Side-chain replacements in a minibinder for a LytR/AlgR family response regulator

Our target was a LytR/AlgR family response regulator transcription factor from Coprobacillaceae.

Target sequence: MLLKDIFYMERKLRTTFIVTPTHTYSTSEKLEDLLKRLGETFAMPHRSYIINLKMVQEITKDSALLVDGTSIPISRSYYKTLKDQINNLIP

Starting binder: MSEELEKELRKFLRENYKEGGEFTVPARYGEDLRRIARKLAKEFPVHIIVIENDDGYITLKLIPKR

In silico complex, binder last:
Amino acid sequence: MLLKDIFYMERKLRTTFIVTPTHTYSTSEKLEDLLKRLGETFAMPHRSYIINLKMVQEITKDSALLVDGTSIPISRSYYKTLKDQINNLIP
Amino acid sequence: MSEELEKELRKFLRENYKEGGEFTVPARYGEDLRRIARKLAKEFPVHIIVIENDDGYITLKLIPKR
């Protein structure tokens, strides 16, 4: 599994699901621990999600639209940090 | 109208695809901007993110591909 292929990760109960175009993987690792090992192109829009910013098509105040049409919620407390992180991707 | 926006966005992409940048328009252009952006994202080595701001404007971000 290559990091560049990840669309998003979702935490449901005690399981984290890692979604790619071809397969969905699962792990018991928590999102905050996974995020520490992921690069600057990954961000948390919501307490239950990590998204790959290279797979994001659009950001509104309450959702991130991914290139495959998946909509991921953005919680209010994460919105500013998410926008700041996107700005940091521009050299 | 959308033809003029496409010309401006192509110029912006041509000038900024290597280093990245941002392009901001009033929200009333949102549908046209999104449609044109999806079209142009296939023609340049960039990733495009459209950000809907709460101030009546929409910003297109160019992120260079590797």
């Amino acid at each position: 599994m290559l990091l560049k292929d990840i669309f998003y990760m979702e935490r449901k109960l005690r399981t984290t699901f890692i979604v790619t175009p071809t397969h969905t993987y699962s792990t018991s690792e928590k999102l905050e621990d996974l995020l520490k090992r992921l690069g600057e192109t990954f961000a948390m829009p919501h307490r239950s999600y990590i998204i790959n910013l290279k797979m994001v098509q659009e950001i509104t105040k309450d959702s991130a639209l991914l290139v495959d049409g998946t909509s991921i919620p953005i919680s209010r407390s994460y919105y500013k940090t998410l926008k700041d992180q996107i700005n940091n991707l521009i050299p | 109208m959308s033809e003029e926006l496409e010309k401006e966005l192509r110029k912006f992409l041509r000038e900024n695809y290597k280093e990245g940048g941002e392009f901001t328009v009033p929200a009333r252009y949102g549908e046209d901007l999104r449609r044109i952006a999806r079209k142009l994202a296939k023609e340049f080595p960039v990733h495009i993110i459209v950000i809907e701001n709460d101030d009546g404007y929409i910003t297109l971000k160019l992120i260079p591909k590797r």

None of these binders was made or tested; every structure and every effect on binding was a prediction.

We began with D54N/I63K, and this variant was a weaker predicted binder than the parent sequence, our starting design. On the binder's third strand, I63 had rested against target L89, whereas lysine hydrogen-bonded to the backbone of target I86 and L89. Loop position 54 kept touching target K61. Giving up hydrophobic packing may have been the cost, though neither replacement was tried alone. We kept the starting design.

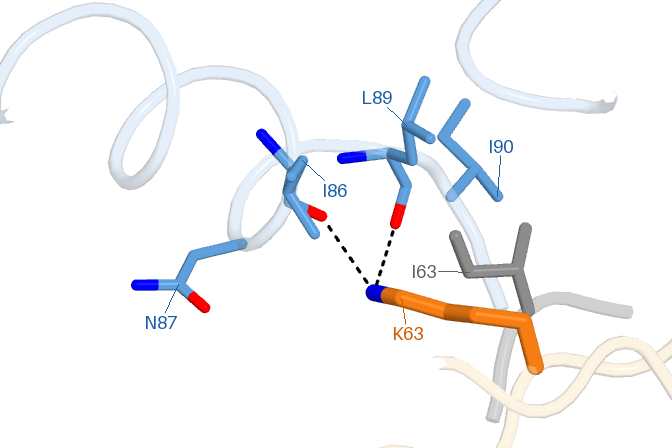
I63K, with the old side chain in gray, the new one in orange, and target I86, N87, L89 and I90 in blue. Throughout, dashed lines are the polar contacts of just the one model drawn; only those that persist from model to model count as bonds in the text.

Next came H47Y/I51Y, and its predicted effect on affinity was severely detrimental. On the binder's second strand, H47 had hydrogen-bonded to the backbone of target L53, K54 and V56, while I51 nestled against target I59, K83 and I86. The variant could not be placed reliably on the target, so crowding by the larger rings was only a guess. We dropped it.

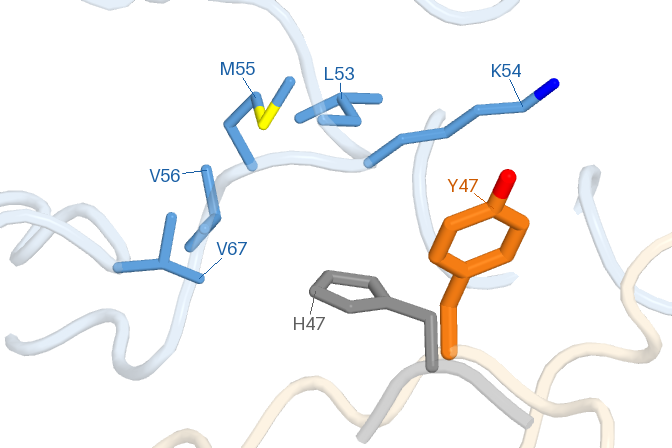
H47Y beside target L53, K54, M55 and V56.

For the I51V/K65Y variant, the predicted strength of binding grew. Valine still met target I59 and K83 but no longer reached I86, and loop position 65 had no lasting contact before or after. Elsewhere, binder E22 met target I90 and binder R38 formed a salt bridge with target E58. Perhaps the smaller side chain let the binder settle differently, but the replacements could not be separated. This became the parent sequence.

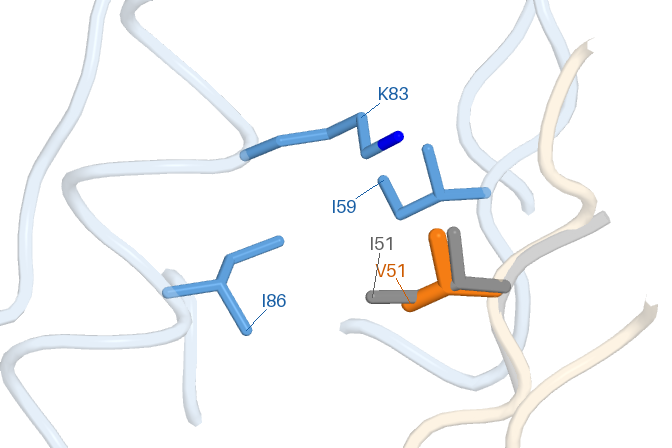
I51V with target I59, K83 and I86.

For E22T, the fourth step, we'd expect binding to be weaker than the parent sequence's. The glutamate, on the binder's first strand, had leaned on target I90, which the shorter threonine only grazed. Binder R38 also lost its salt bridge, and binder V51 its contact with target K83, suggesting a shift across the interface. We stayed with glutamate.

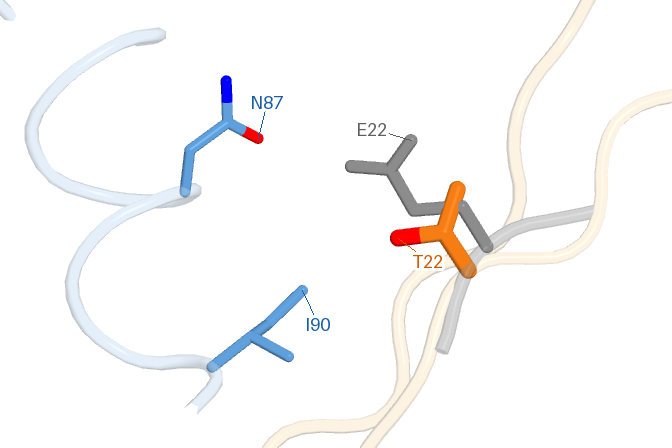
E22T near target N87 and I90.

Where L33M/H47Y was made, the modelled affinity slipped. Position 33, in the binder's second helix, had no stable contact either way. Tyrosine 47 still lay against target K54 but lacked histidine's hydrogen bonds to the backbone of target L53 and V56, and binder R38 lost its salt bridge. Those losses may have mattered in this background, though the methionine could also have contributed. Neither replacement was kept.

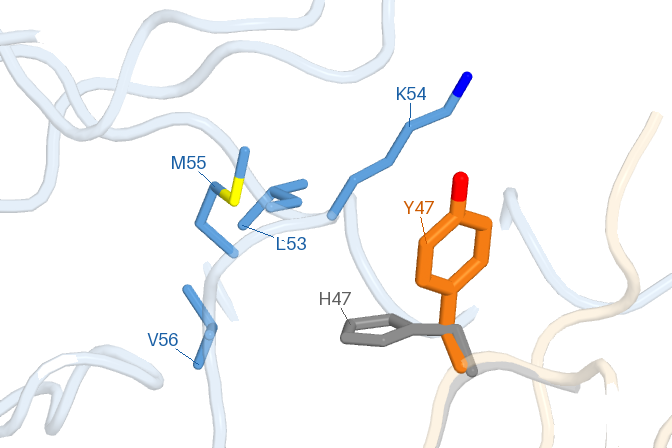
H47Y alongside target L53, K54, M55 and V56.

Introduced into the parent sequence, Y57T produced a gain in predicted binding. Neither residue at this third-strand position made steady contact with the target, but binder D54 now lay against target Y79. Threonine is well suited to strands, so an indirect effect on the binder's shape was plausible. We carried Y57T forward with I51V/K65Y.

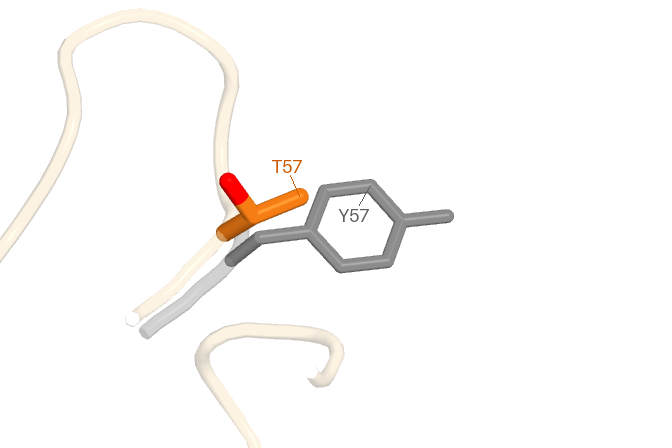
Y57T, with no target residue close enough to draw.

The E19N/Y65F variant was about the same as the parent sequence in predicted binding. Position 19, in the binder's first helix, stayed at the fringe of the interface. Phenylalanine 65 reached target T41, L53, K54 and L89, while binder D54 let go of target Y79. New contacts alone evidently did not guarantee a gain, and the parent sequence stood.

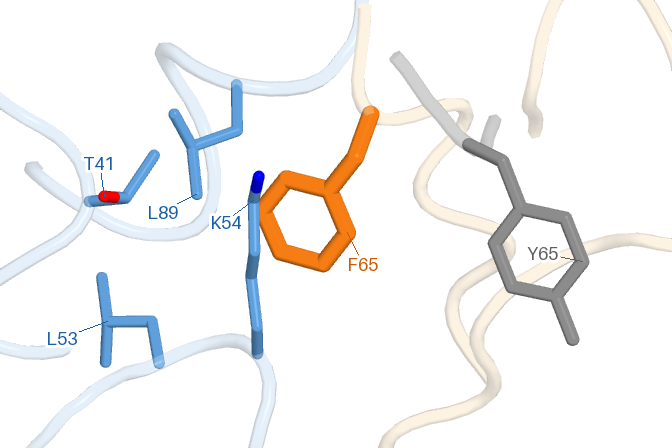
Y65F among target T41, L53, K54 and L89.

The eighth step was G21I/D54W, and its computed effect on affinity was strongly detrimental. First-strand position 21 only brushed target I90, before and after. Tryptophan 54 kept the aspartate's contact with target Y79 and added target K61 and R76, while binder R38 lost its salt bridge. Replacing a glycine may have strained the backbone, or an acid may have better suited those basic neighbors. We discarded the pair.

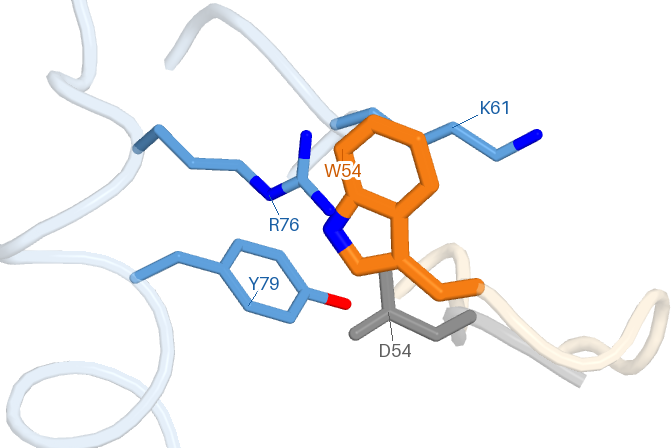
D54W with target K61, R76 and Y79.

For G20N/R66A, the predicted strength of binding shrank sharply. Both positions lay in binder loops. Glycine 20 had skimmed target I90, and asparagine hydrogen-bonded to the backbone of target L89; position 66 hardly touched target K54 either way. Meanwhile the binder's R38 salt bridge, its D54 contact with target Y79 and its K61 contact with target I90 disappeared. Again, removing a glycine may have distorted the binder, and we kept neither replacement.

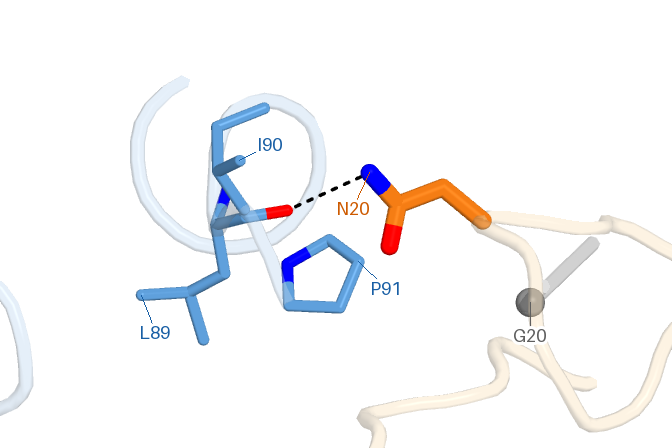
G20N next to target L89, I90 and P91.

For E22W/R34F, we'd expect binding to be far weaker than the parent sequence's. Binder R34, in the second helix, had both pressed against target E58 and formed a salt bridge with it. Phenylalanine kept the contact but could not pair with the charge, and tryptophan 22 lost the glutamate's hold on target I90. Either loss could have hurt, and the pair was set aside.

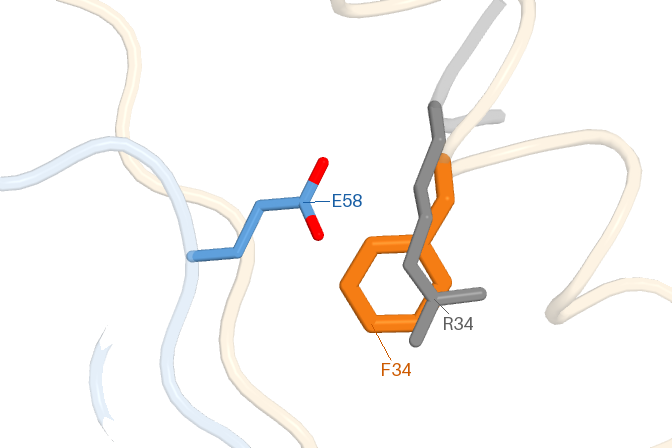
R34F beside target E58.

Where I49T/R66Q was made, the predicted affinity fell steeply. On the second strand, threonine 49 kept isoleucine's contact with target V56 and added a hydrogen bond to its backbone. Position 66 lost its faint contact with target K54, binder R38 its salt bridge, and binder D54 its contact with target Y79. One reading was that a polar group fitted this hydrophobic spot poorly, even with a partner. The parent sequence stayed.

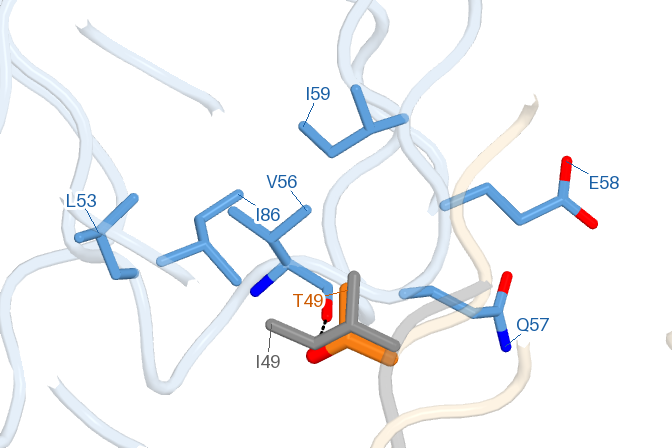
I49T among target L53, V56, I59 and I86.

Introduced into the parent sequence, I49L/E52D produced a loss in computed binding. Leucine 49 reached beyond target V56 to Q57, E58 and I86. Along the same strand, aspartate 52 kept the glutamate's links to target I59, T60 and Y79 and added a backbone hydrogen bond to target K83. But binder N53, D54 and P64 lost their contacts with target K83, Y79 and P91, respectively. Local gains may have come at the expense of the edges, and we dropped both replacements.

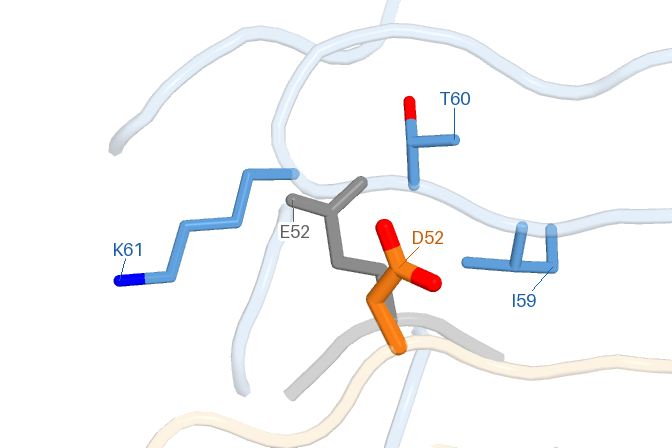
E52D with target I59, T60 and K61.

The E19D/K61R variant was a weaker predicted binder than the parent sequence. The binder's K61, on the third strand, had lain across target I86 and I90 and hydrogen-bonded to target N87. Arginine kept that bond and the I90 contact, but rested on N87 in place of I86. Position 19 remained peripheral. Less hydrophobic contact was one possible cause, and the variant was not kept.

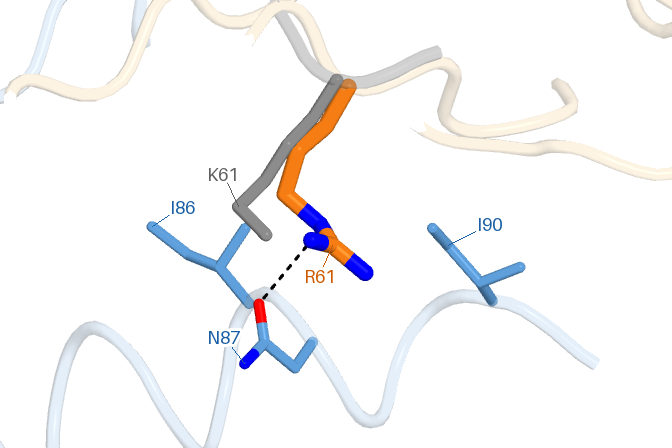
K61R near target I86, N87 and I90.

The fourteenth step was K61V/R66Q, and its predicted effect on affinity was beneficial. Valine gave up the hydrogen bond to target N87 but stayed against target I86 and I90, and binder I49 now reached I86 too. Glutamine 66 lost arginine's glancing contact with target K54. A compact, strand-favoring hydrophobic residue probably suited those isoleucines, although valine was never tried alone. Both replacements entered the parent sequence.

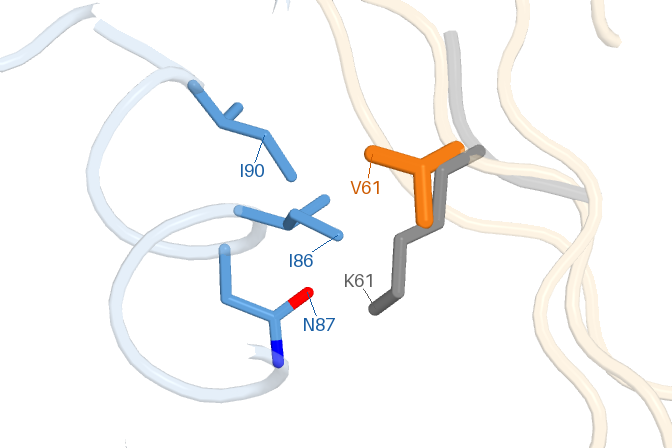
K61V near target I86, N87 and I90.

For E19T, the modelled strength of binding persisted at about the same level. Threonine, like glutamate, only brushed target I90 and P91, which suggested that this first-helix position contributed little directly. We left the parent sequence unchanged.

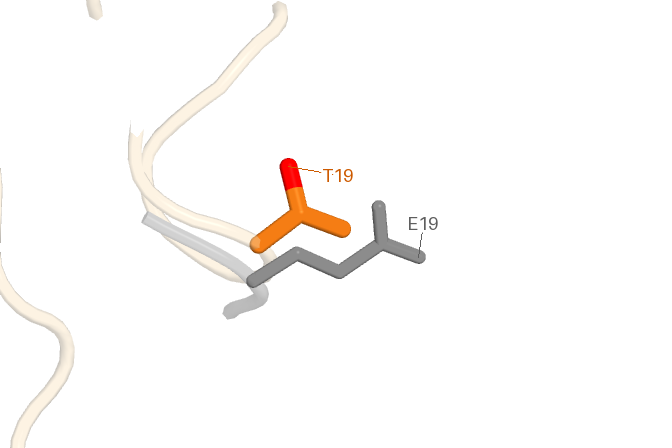
E19T, with no target residue near enough to be shown.

For E22T/H47Y, we'd expect binding to be stronger than the parent sequence's. Position 22 only grazed target N87 and I90 before and after. Tyrosine 47 stayed against target K54 while giving up histidine's hydrogen bonds to the target backbone, and binder V50 gained contact with target E58. Recall that E22T had hurt alone, and H47Y had appeared in losing pairs. By now E22 had little packing to lose, but the contacts did not really explain the gain; the changed background or the pairing may have mattered. We kept both.

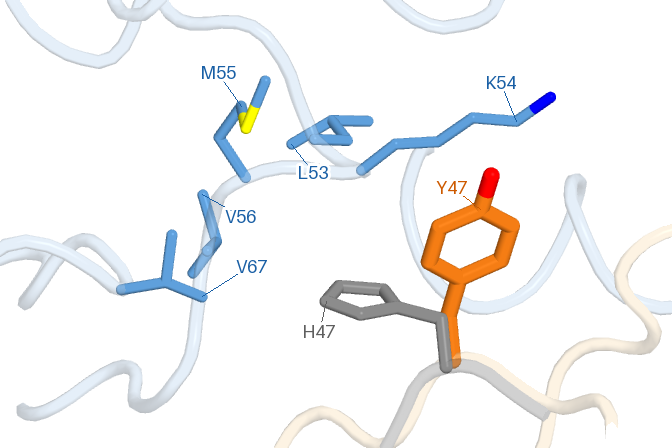
H47Y with target L53, K54, M55, V56 and V67.

That gave us the best design overall, E22T/H47Y/I51V/Y57T/K61V/K65Y/R66Q, predicted to bind far better than the start and with a confidently modelled interface.

Final binder: MSEELEKELRKFLRENYKEGGTFTVPARYGEDLRRIARKLAKEFPVYIIVVENDDGTITLVLIPYQ

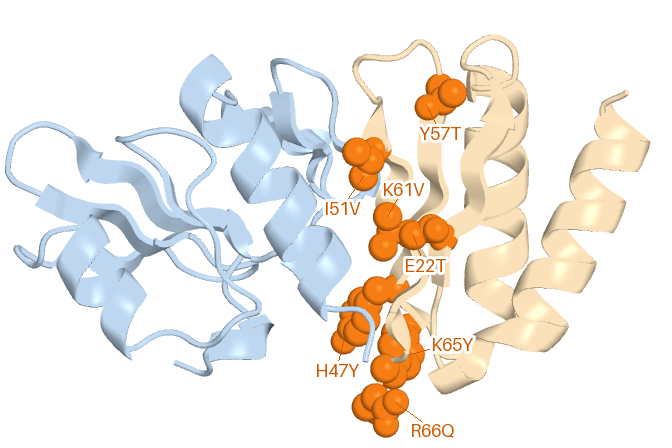
The whole final complex, with the target in pale blue, the binder in pale orange, and side chains that differ from the start as orange spheres.

So what did this target want? The predictions favored a binder strand paired backbone to backbone with target Q57 and I59, through binder V50 and E52. Around it they favored modest hydrophobic side chains: I49 against target V56 and I86, V51 against target I59 and K83, V61 against target I86 and I90, and I63 against target L89. Polar support came from a positive R34 facing target E58, with small loop residues N53 and D54 meeting target K83 and Y79. At binder positions 22 and 47, the preference appeared to depend on context.

The predictions disfavored variants with polar residues at binder positions 49 or 63, large aromatics at 34, 51 or 54, or a lost glycine at 20 or 21. Those warnings all came from paired replacements, so each remained an inference. And extra contacts or hydrogen bonds were no reliable sign of stronger predicted binding, especially when the rest of the interface loosened.